The binder covers a mixed surface of strands, loops and short helical stretches on the tRNA-binding domain of the phenylalanine–tRNA ligase beta subunit from Lactiplantibacillus plantarum. The surface includes acidic residues, hydrophobic residues and a lysine-rich segment.

Target sequence: SEGLKKVVVGHVLTCEPHPDSDHLHVCQVDVGESEPLQIVCGAPNVAAGEKVIVALPNSWIGGHTKIKKSKMRGVPSNGMLCALDELGFDEKLVPKEVADGIFILPDDATPGDPVF

The binder is a 124-residue nanobody whose three binding loops are called CDR1, CDR2 and CDR3.

Starting sequence: QVQLQESGGGLVQAGGSLRLSCTTSGFTFSSYWMSWFRQAPGEEREFVGAINRTGTYTDYADSVKGRFTISRDNAKNTFYLQMNSLKTEDTAVYYCAKGLRFQPSDEPEEYAYWGQGTQVTVSS

Modelled complex:
Amino acid sequence: SEGLKKVVVGHVLTCEPHPDSDHLHVCQVDVGESEPLQIVCGAPNVAAGEKVIVALPNSWIGGHTKIKKSKMRGVPSNGMLCALDELGFDEKLVPKEVADGIFILPDDATPGDPVF
Amino acid sequence: QVQLQESGGGLVQAGGSLRLSCTTSGFTFSSYWMSWFRQAPGEEREFVGAINRTGTYTDYADSVKGRFTISRDNAKNTFYLQMNSLKTEDTAVYYCAKGLRFQPSDEPEEYAYWGQGTQVTVSS
């Protein structure tokens, strides 16, 4: 549960094109902390206003994948916006309509709440 | 069961070329970034390069830019590393790894699934 406590609800506040990539976006994401986190995401469906699943730095997802702070084309990223299969759900059990992007949570999800 | 298997390693003279292949099964190959890493004796695994889901975007370590090219064939669940102008410092075991869906990573800890490796030896 300690690794899963670092998988939380986020609220994408802003989502701007990455200066050096045509498929990445630089997002400011509220995770219930005093400051939003900057997270770079390449998903086709990321947009401002969305409630999303955030793997914070030092979280373990899918059983064996540790998420770290990183830079993507020179831009810092402080976590990852997750698709369901990245969280350990069986790909074949994920409905096709939600399988091709990051998972979007209901609008009433509260930033910072544990997802699990 | 996710499986990755490298092939194409061998002994080659400096200045030569090799092409590595990584065949995969057990996951939807076309949905993921895929990466090549390498490890020389006594060193940690080093990022070589990555390719996005559609093959339209690649990223390379500075040490290999312009010499190495990654490509993929999603119909065959296979991706490749073309290595040209090889140098003795390219000698290493080369690994393929299953990446994340929407972003590359140069950090080995972000990869859960690896091939067993194929040896590349570049002689002077």

Numbering runs sequentially along each chain and follows no antibody scheme. All structures and binding outcomes here are computed, not measured. Each variant is made from, and compared with, the best design so far, called the working design.

What does E107→F in the binder's CDR3 do?

Result: The calculation favors it, and it enters the working design. Glutamate packs against target K68 and forms a salt bridge with it, while phenylalanine keeps only the packing. The charge pair appears dispensable, perhaps because an aromatic ring suits the hydrocarbon stem of lysine.

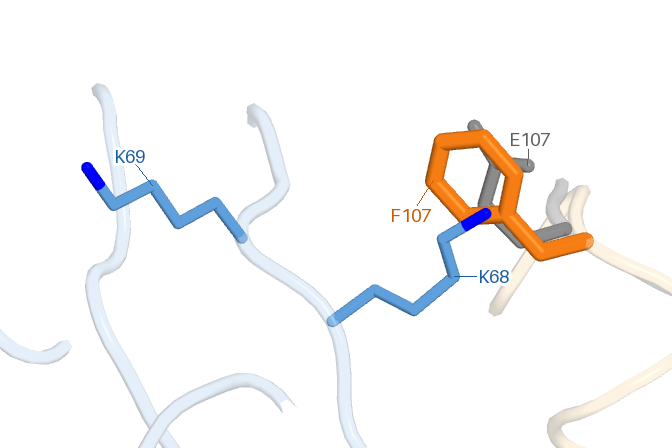
E107→F beside target K68 and K69, with the old side chain gray, the new one orange and target residues blue. Dashes in these pictures mark polar contacts in a single prediction; the discussion ignores those that don't recur across predictions.

How does a variant with W33→Y in CDR1, T58→A in CDR2 and F107→E in CDR3 fare?

Result: It is disfavored by the calculation. Binder Y33 only grazes target L24, and A58 loses a faint contact with target R73. The restored glutamate lies against target S70 without regaining its salt bridge. Undoing the previous change plausibly contributes, though its share cannot be separated out.

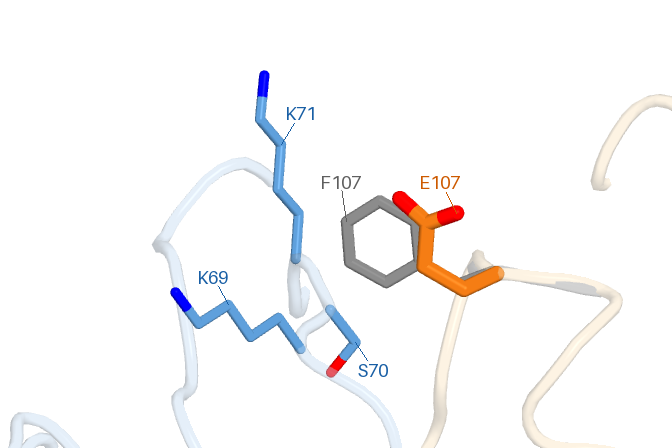
F107→E near target K69, S70 and K71, with the old binder laid onto the new pose.

What follows from Y32→R in CDR1, T58→Y in CDR2 and Q103→L in CDR3?

Result: The calculation strongly disfavors the set. In the working design, binder Y32 hydrogen-bonds to target D85, and binder Q103 rests against target M72 and M80. The variant cannot be placed reliably on the target, so there are no new contacts to explain the drop.

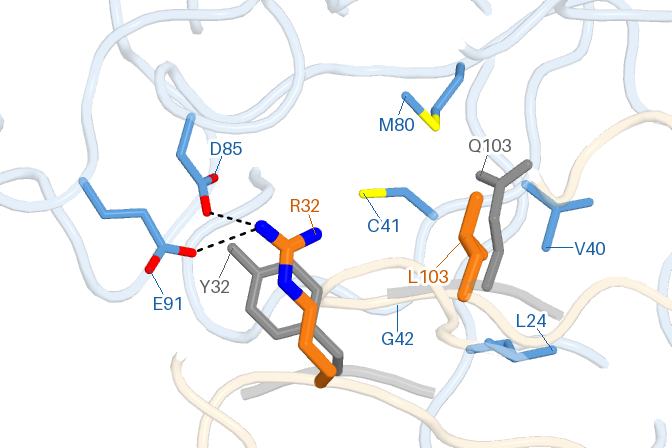
Q103→L and Y32→R with target L24, V40, C41, G42, M80, D85 and E91.

What if T58→A in CDR2 accompanies R101→G and Q103→W in CDR3?

Result: This variant is strongly disfavored, and its binding geometry is uncertain. Glycine removes the side chain that pairs with target D85 and lies along target E86, while tryptophan adds bulk where binder Q103 meets the target methionines. Either could disturb the loop, but neither is tested alone.

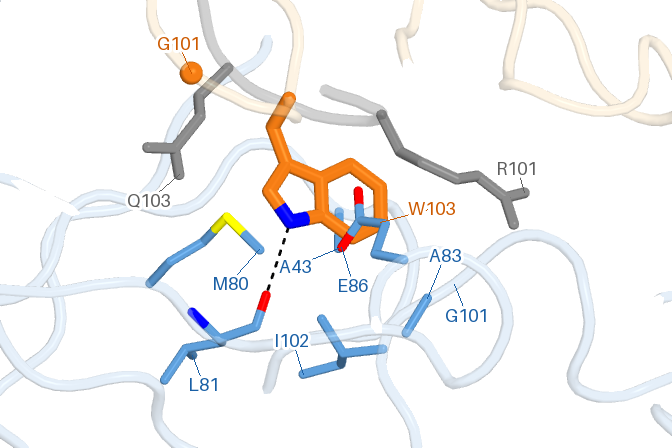
Q103→W and R101→G with target A43, M80, L81, A83, E86, G101 and I102.

How is E110→Q in CDR3 received?

Result: The calculation disfavors it. Glutamine drops the negative charge but keeps the packing against target I67 and K68 and the hydrogen bond to the K68 backbone, so local contacts do not explain the outcome. Nearby, binder F107 leaves target K68, and binder E109 loses its backbone bond to target K66.

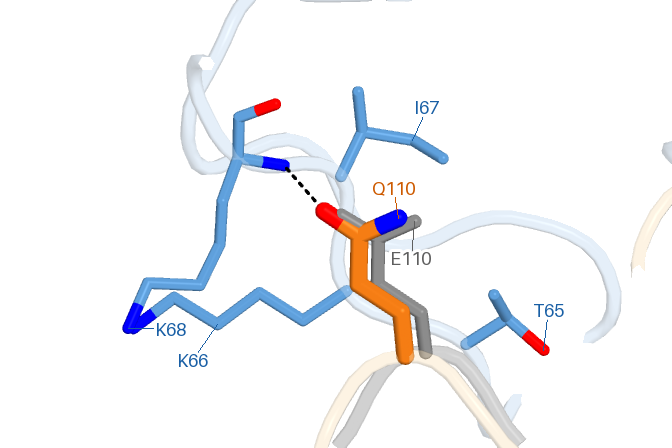
E110→Q beside target T65, K66, I67 and K68.

What happens with W33→Y in CDR1, Y57→G in CDR2 and E110→Q in CDR3?

Result: The calculation favors the combination, and all three changes are carried forward. Binder Y33 hydrogen-bonds to target H23, where tryptophan has no lasting contact. Glycine removes a ring that lies against target D22, H23 and R73, and binder Q110 bonds to the backbone of target K66 and K68.

The nanobody also shifts, so that its D59 bonds to target S21 and H23 and its R53 pairs with target D100. Smaller side chains at 33 and 57 may allow this seating, but the gain belongs to the group.

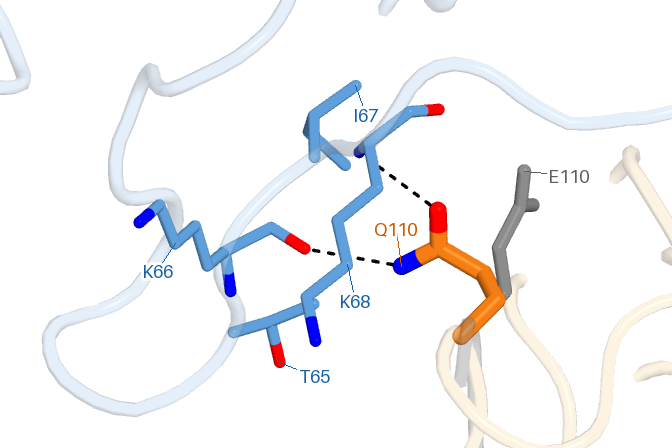
E110→Q near target T65, K66, I67 and K68, with the old binder superimposed on the new pose.

What do R101→G, Q103→F and P104→I do together in CDR3?

Result: They are disfavored. Binder G101 retains a backbone bond to target E86 but gives up salt bridges to target D85 and E91. Phenylalanine lies against target M72 and M80 yet cannot replace glutamine's hydrogen bonds to target S77 and G79. Isoleucine keeps proline's contact with target M72 and loses L24. Any of these losses could matter.

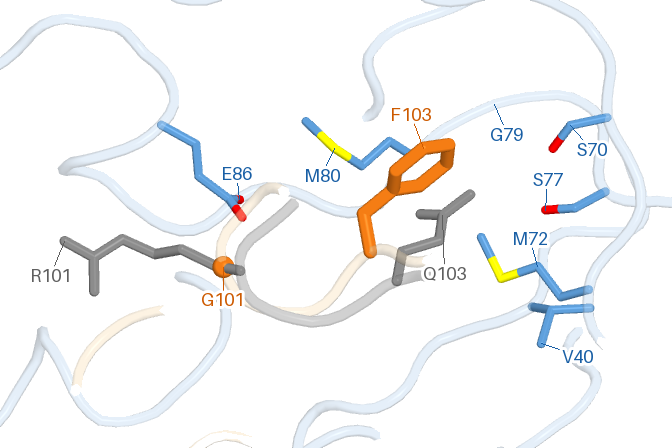
Q103→F and R101→G with target V40, S70, M72, S77, G79, M80 and E86.

What is the effect of T58→A alone in CDR2?

Result: The calculation has no clear preference, so threonine stays. It only brushes target D22 and H23, and alanine still brushes H23, suggesting that this side chain contributes little.

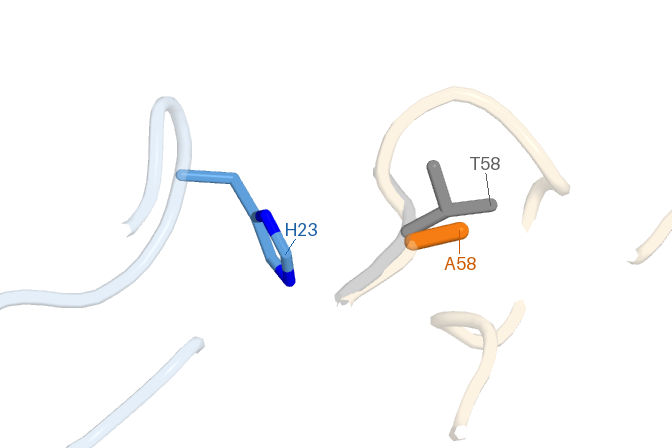
T58→A beside target H23.

How does P104→I in CDR3 fare by itself?

Result: It is strongly disfavored by the calculation. Proline contacts both target L24 and M72, whereas isoleucine keeps only M72. The binder moves, breaking its R53 salt bridge to target D100 and its D59 bonds to target S21 and H23. Hydrophobicity seems insufficient here, and a side chain that branches close to the backbone may be the wrong shape.

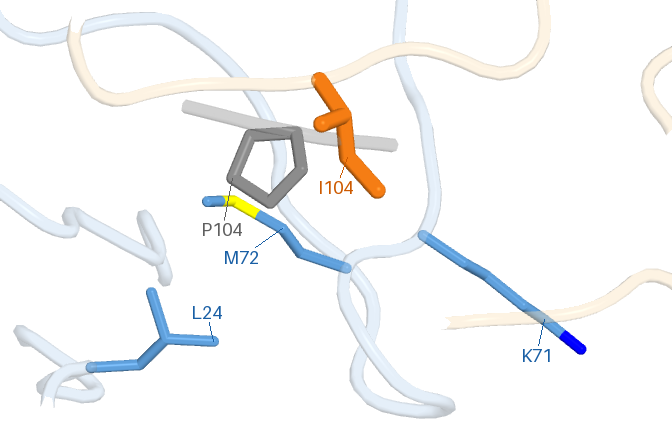
P104→I with target L24, K71 and M72.

What comes of Q110→A in CDR3?

Result: It is neither favored nor disfavored, and the working design keeps glutamine. Alanine gives up the bonds to the backbone of target K66 and K68 and merely grazes target S70. New contacts, such as binder L100 against target I67, may compensate.

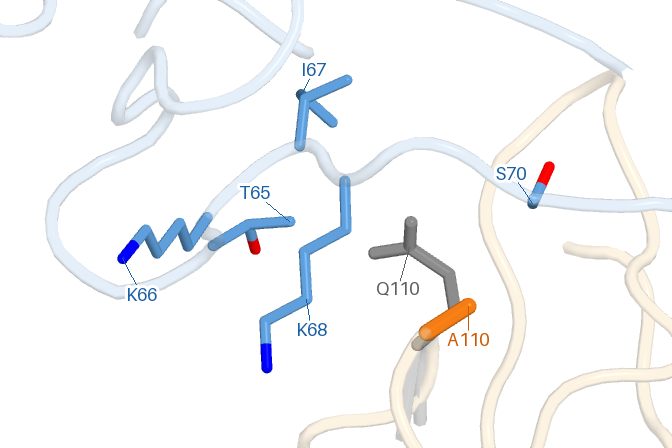
Q110→A with target T65, K66, I67, K68 and S70.

What does the calculation make of R101→L in CDR3?

Result: It rates the two about equally, and arginine remains. Leucine loses the salt bridges to target D85 and E91 but preserves the packing against target D85 and E86 and the backbone bond to E86. Covering this surface may therefore matter more than complementing its charge.

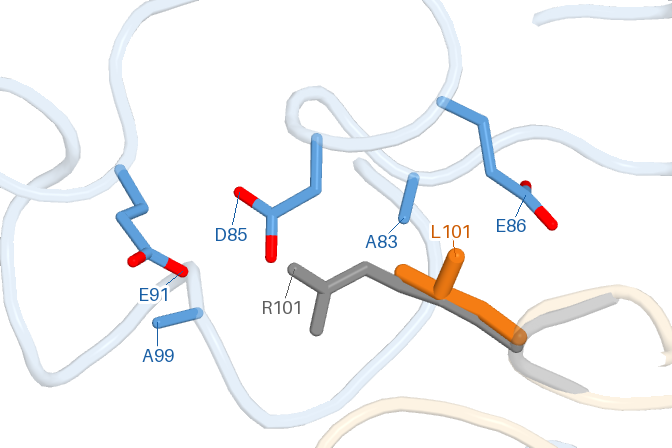
R101→L with target A83, D85, E86, E91 and A99.

What if D59→L in CDR2 joins P104→Y and Q110→Y in CDR3?

Result: The calculation disfavors this by a wide margin. Leucine touches target S21, H23 and R73 but cannot make aspartate's hydrogen bonds to the first two. Binder Y104 keeps contact with target L24 and M72 and bonds to the backbone of target R73, while binder Y110 trades its hydrogen bonds for packing against target S70. The lost polar contacts are a possible cause.

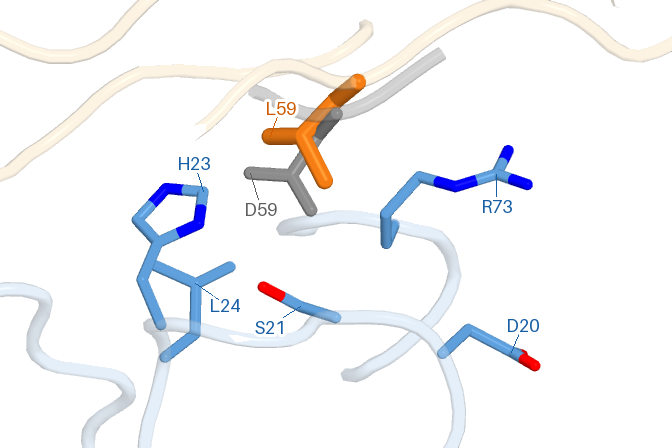
D59→L with target D20, S21, H23, L24 and R73.

How does T58→Y in CDR2 fare alongside P104→S and S105→V in CDR3?

Result: The trio is strongly disfavored. Binder Y58 gains a backbone bond to target R73, and valine settles against target S70, but serine loses target L24 and scarcely reaches M72. The R53 salt bridge and D59 hydrogen bonds of the binder also disappear. The resemblance to P104→I hints at position 104 without isolating it.

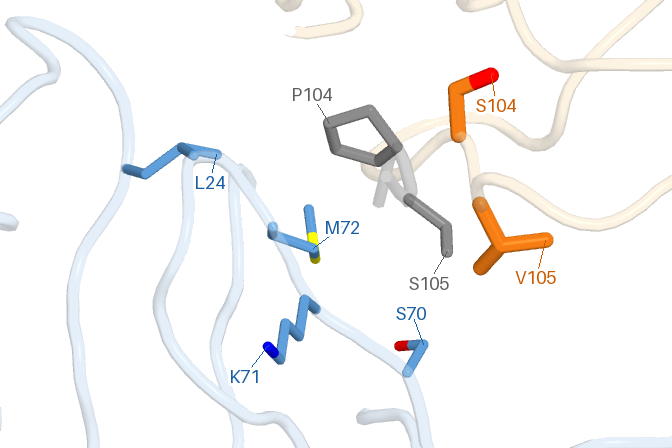
S105→V and P104→S with target L24, S70, K71 and M72.

What is the effect of P104→Y alone in CDR3?

Result: It is favored by the calculation and joins the working design. Like proline, tyrosine contacts both target L24 and M72, and neighboring binder S105 gains a hydrogen bond to target S70, although binder D59 loses its bond to target H23. A ring may span this hydrophobic pair better than isoleucine or serine does. The earlier setback with Y104 thus seems to depend on the accompanying changes at 59 and 110.

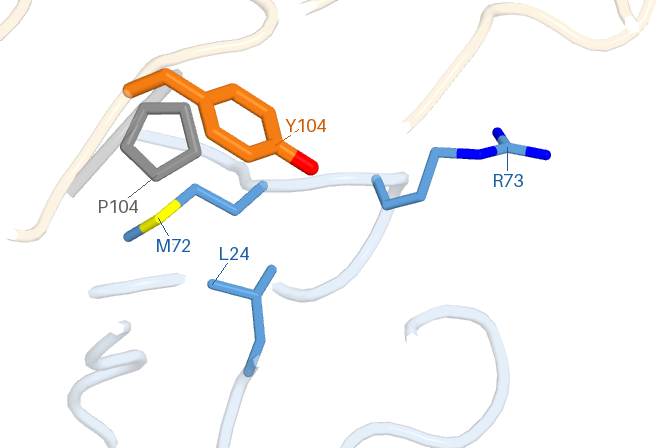
P104→Y with target L24, M72 and R73.

What does Q103→L in CDR3 do on its own?

Result: The calculation is roughly indifferent, so glutamine is retained. Leucine cannot hydrogen-bond to the backbone of target V40 and G79 as glutamine does, but it still lies against target M72 and M80. Nonpolar contact with the methionines may offset the missing bonds.

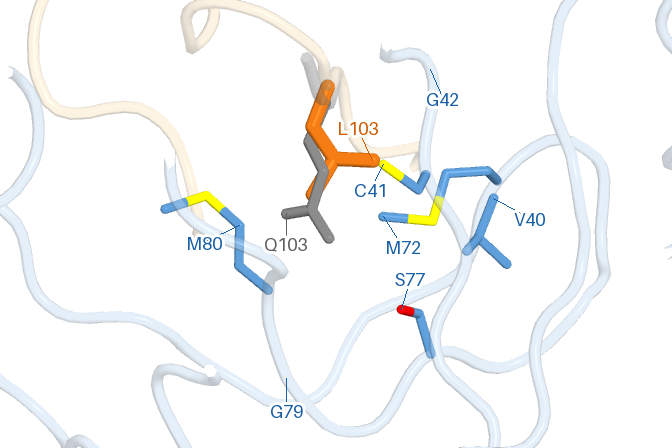
Q103→L with target V40, C41, G42, M72, S77, G79 and M80.

What follows from T58→A in CDR2 with Q103→R and F107→E in CDR3?

Result: The calculation disfavors the variant. Arginine keeps the methionine contacts and the bond to target G79 but loses the bond to target V40. Glutamate only skims target S70 and K71, where phenylalanine packs, and binder L100 leaves target M80. Since T58→A alone makes little difference in an earlier design, the CDR3 changes are the likelier causes.

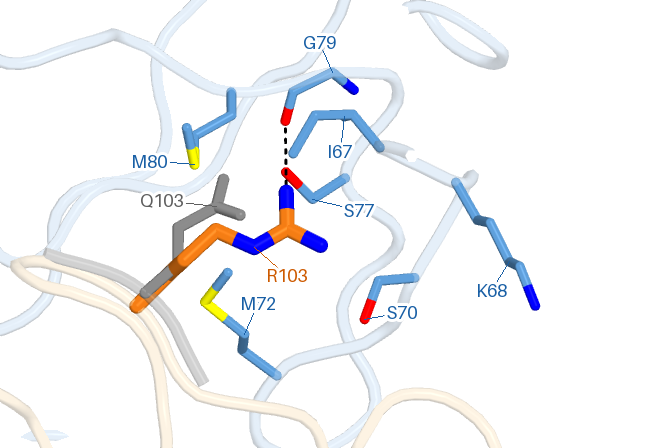
Q103→R with target I67, K68, S70, M72, S77, G79 and M80.

How is Y32→R in CDR1 received by itself?

Result: It comes out about level and is not carried forward. Tyrosine has no persistent contact in this working design, whereas arginine forms salt bridges with target D85 and E91. Losses elsewhere may cancel the benefit: binder R53 gives up its salt bridge to target D100, and binder Q103 its bonds to target V40 and G79.

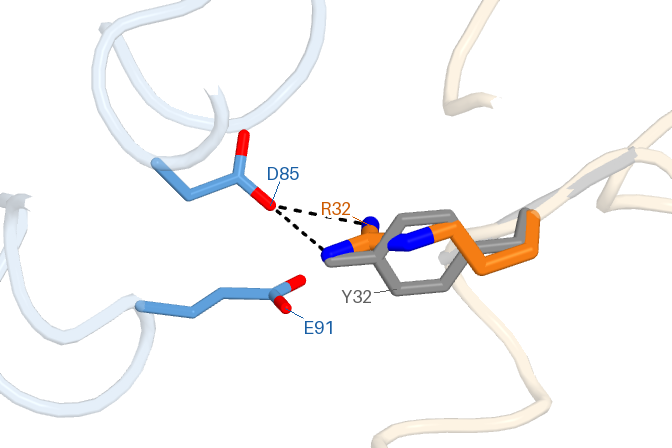
Y32→R beside target D85 and E91.

What happens with D106→S in CDR3?

Result: It is disfavored by the calculation. Both residues pair backbone to backbone with target K71, but aspartate also rests against target K71 and M72 and bonds to the backbone of target R73 and G74. Serine substitutes another bond to K71 and is probably too short to engage the rest of that turn.

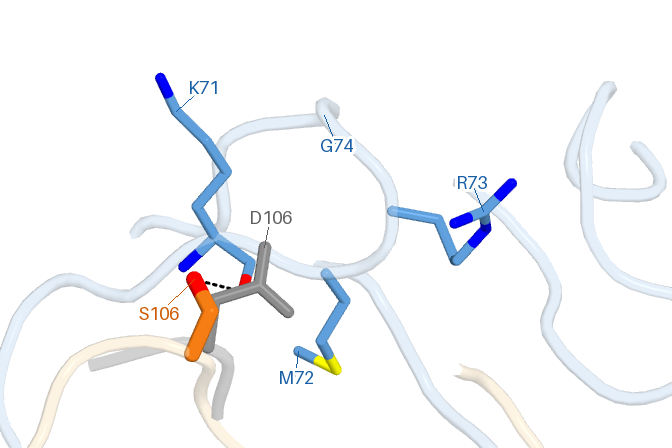
D106→S with target K71, M72, R73 and G74.

The best design overall carries W33→Y, Y57→G, P104→Y, E107→F and E110→Q, and the calculation strongly favors it over the start.

Final sequence: QVQLQESGGGLVQAGGSLRLSCTTSGFTFSSYYMSWFRQAPGEEREFVGAINRTGTGTDYADSVKGRFTISRDNAKNTFYLQMNSLKTEDTAVYYCAKGLRFQYSDFPEQYAYWGQGTQVTVSS

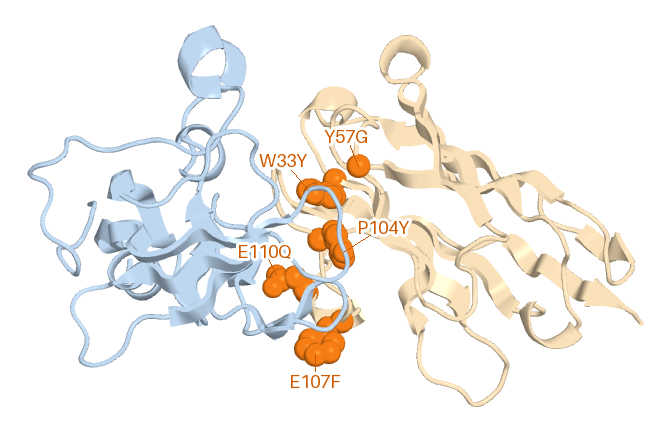
The whole final complex, with the target pale blue, the binder pale orange and side chains that differ from the start as orange spheres.

What does this target want from a binder?

The predictions favor an interface carried mainly by CDR3. They prefer tyrosine at binder 104, across target L24 and M72, and phenylalanine over glutamate at 107, even beside the target's lysines. Aspartate suits 106, where it bonds to the target backbone. Binder 103 accepts glutamine or leucine against target M72 and M80, and 101 accepts arginine or leucine against target D85 and E86. Binder L100 covers target M80, and F102 sits on the target's G42–P44 loop, though neither is varied.

Outside CDR3, the predictions favor binder Y33 and G57, introduced together with Q110. In the final model, Y33 meets target H23, binder D59 bonds to target S21, and binder R53 pairs with target D100, while framework residues Y60 and D62 hold target R73.

On its own, isoleucine at 104 or serine at 106 weakens predicted binding. Glycine at 101, aromatic residues or arginine at 103, serine at 104 and leucine at 59 appear only in disfavored combinations, so the case against them is less certain. Extra salt bridges bring no reliable predicted gain, and the calculation seems to reward side chains that fit while preserving the contacts around them.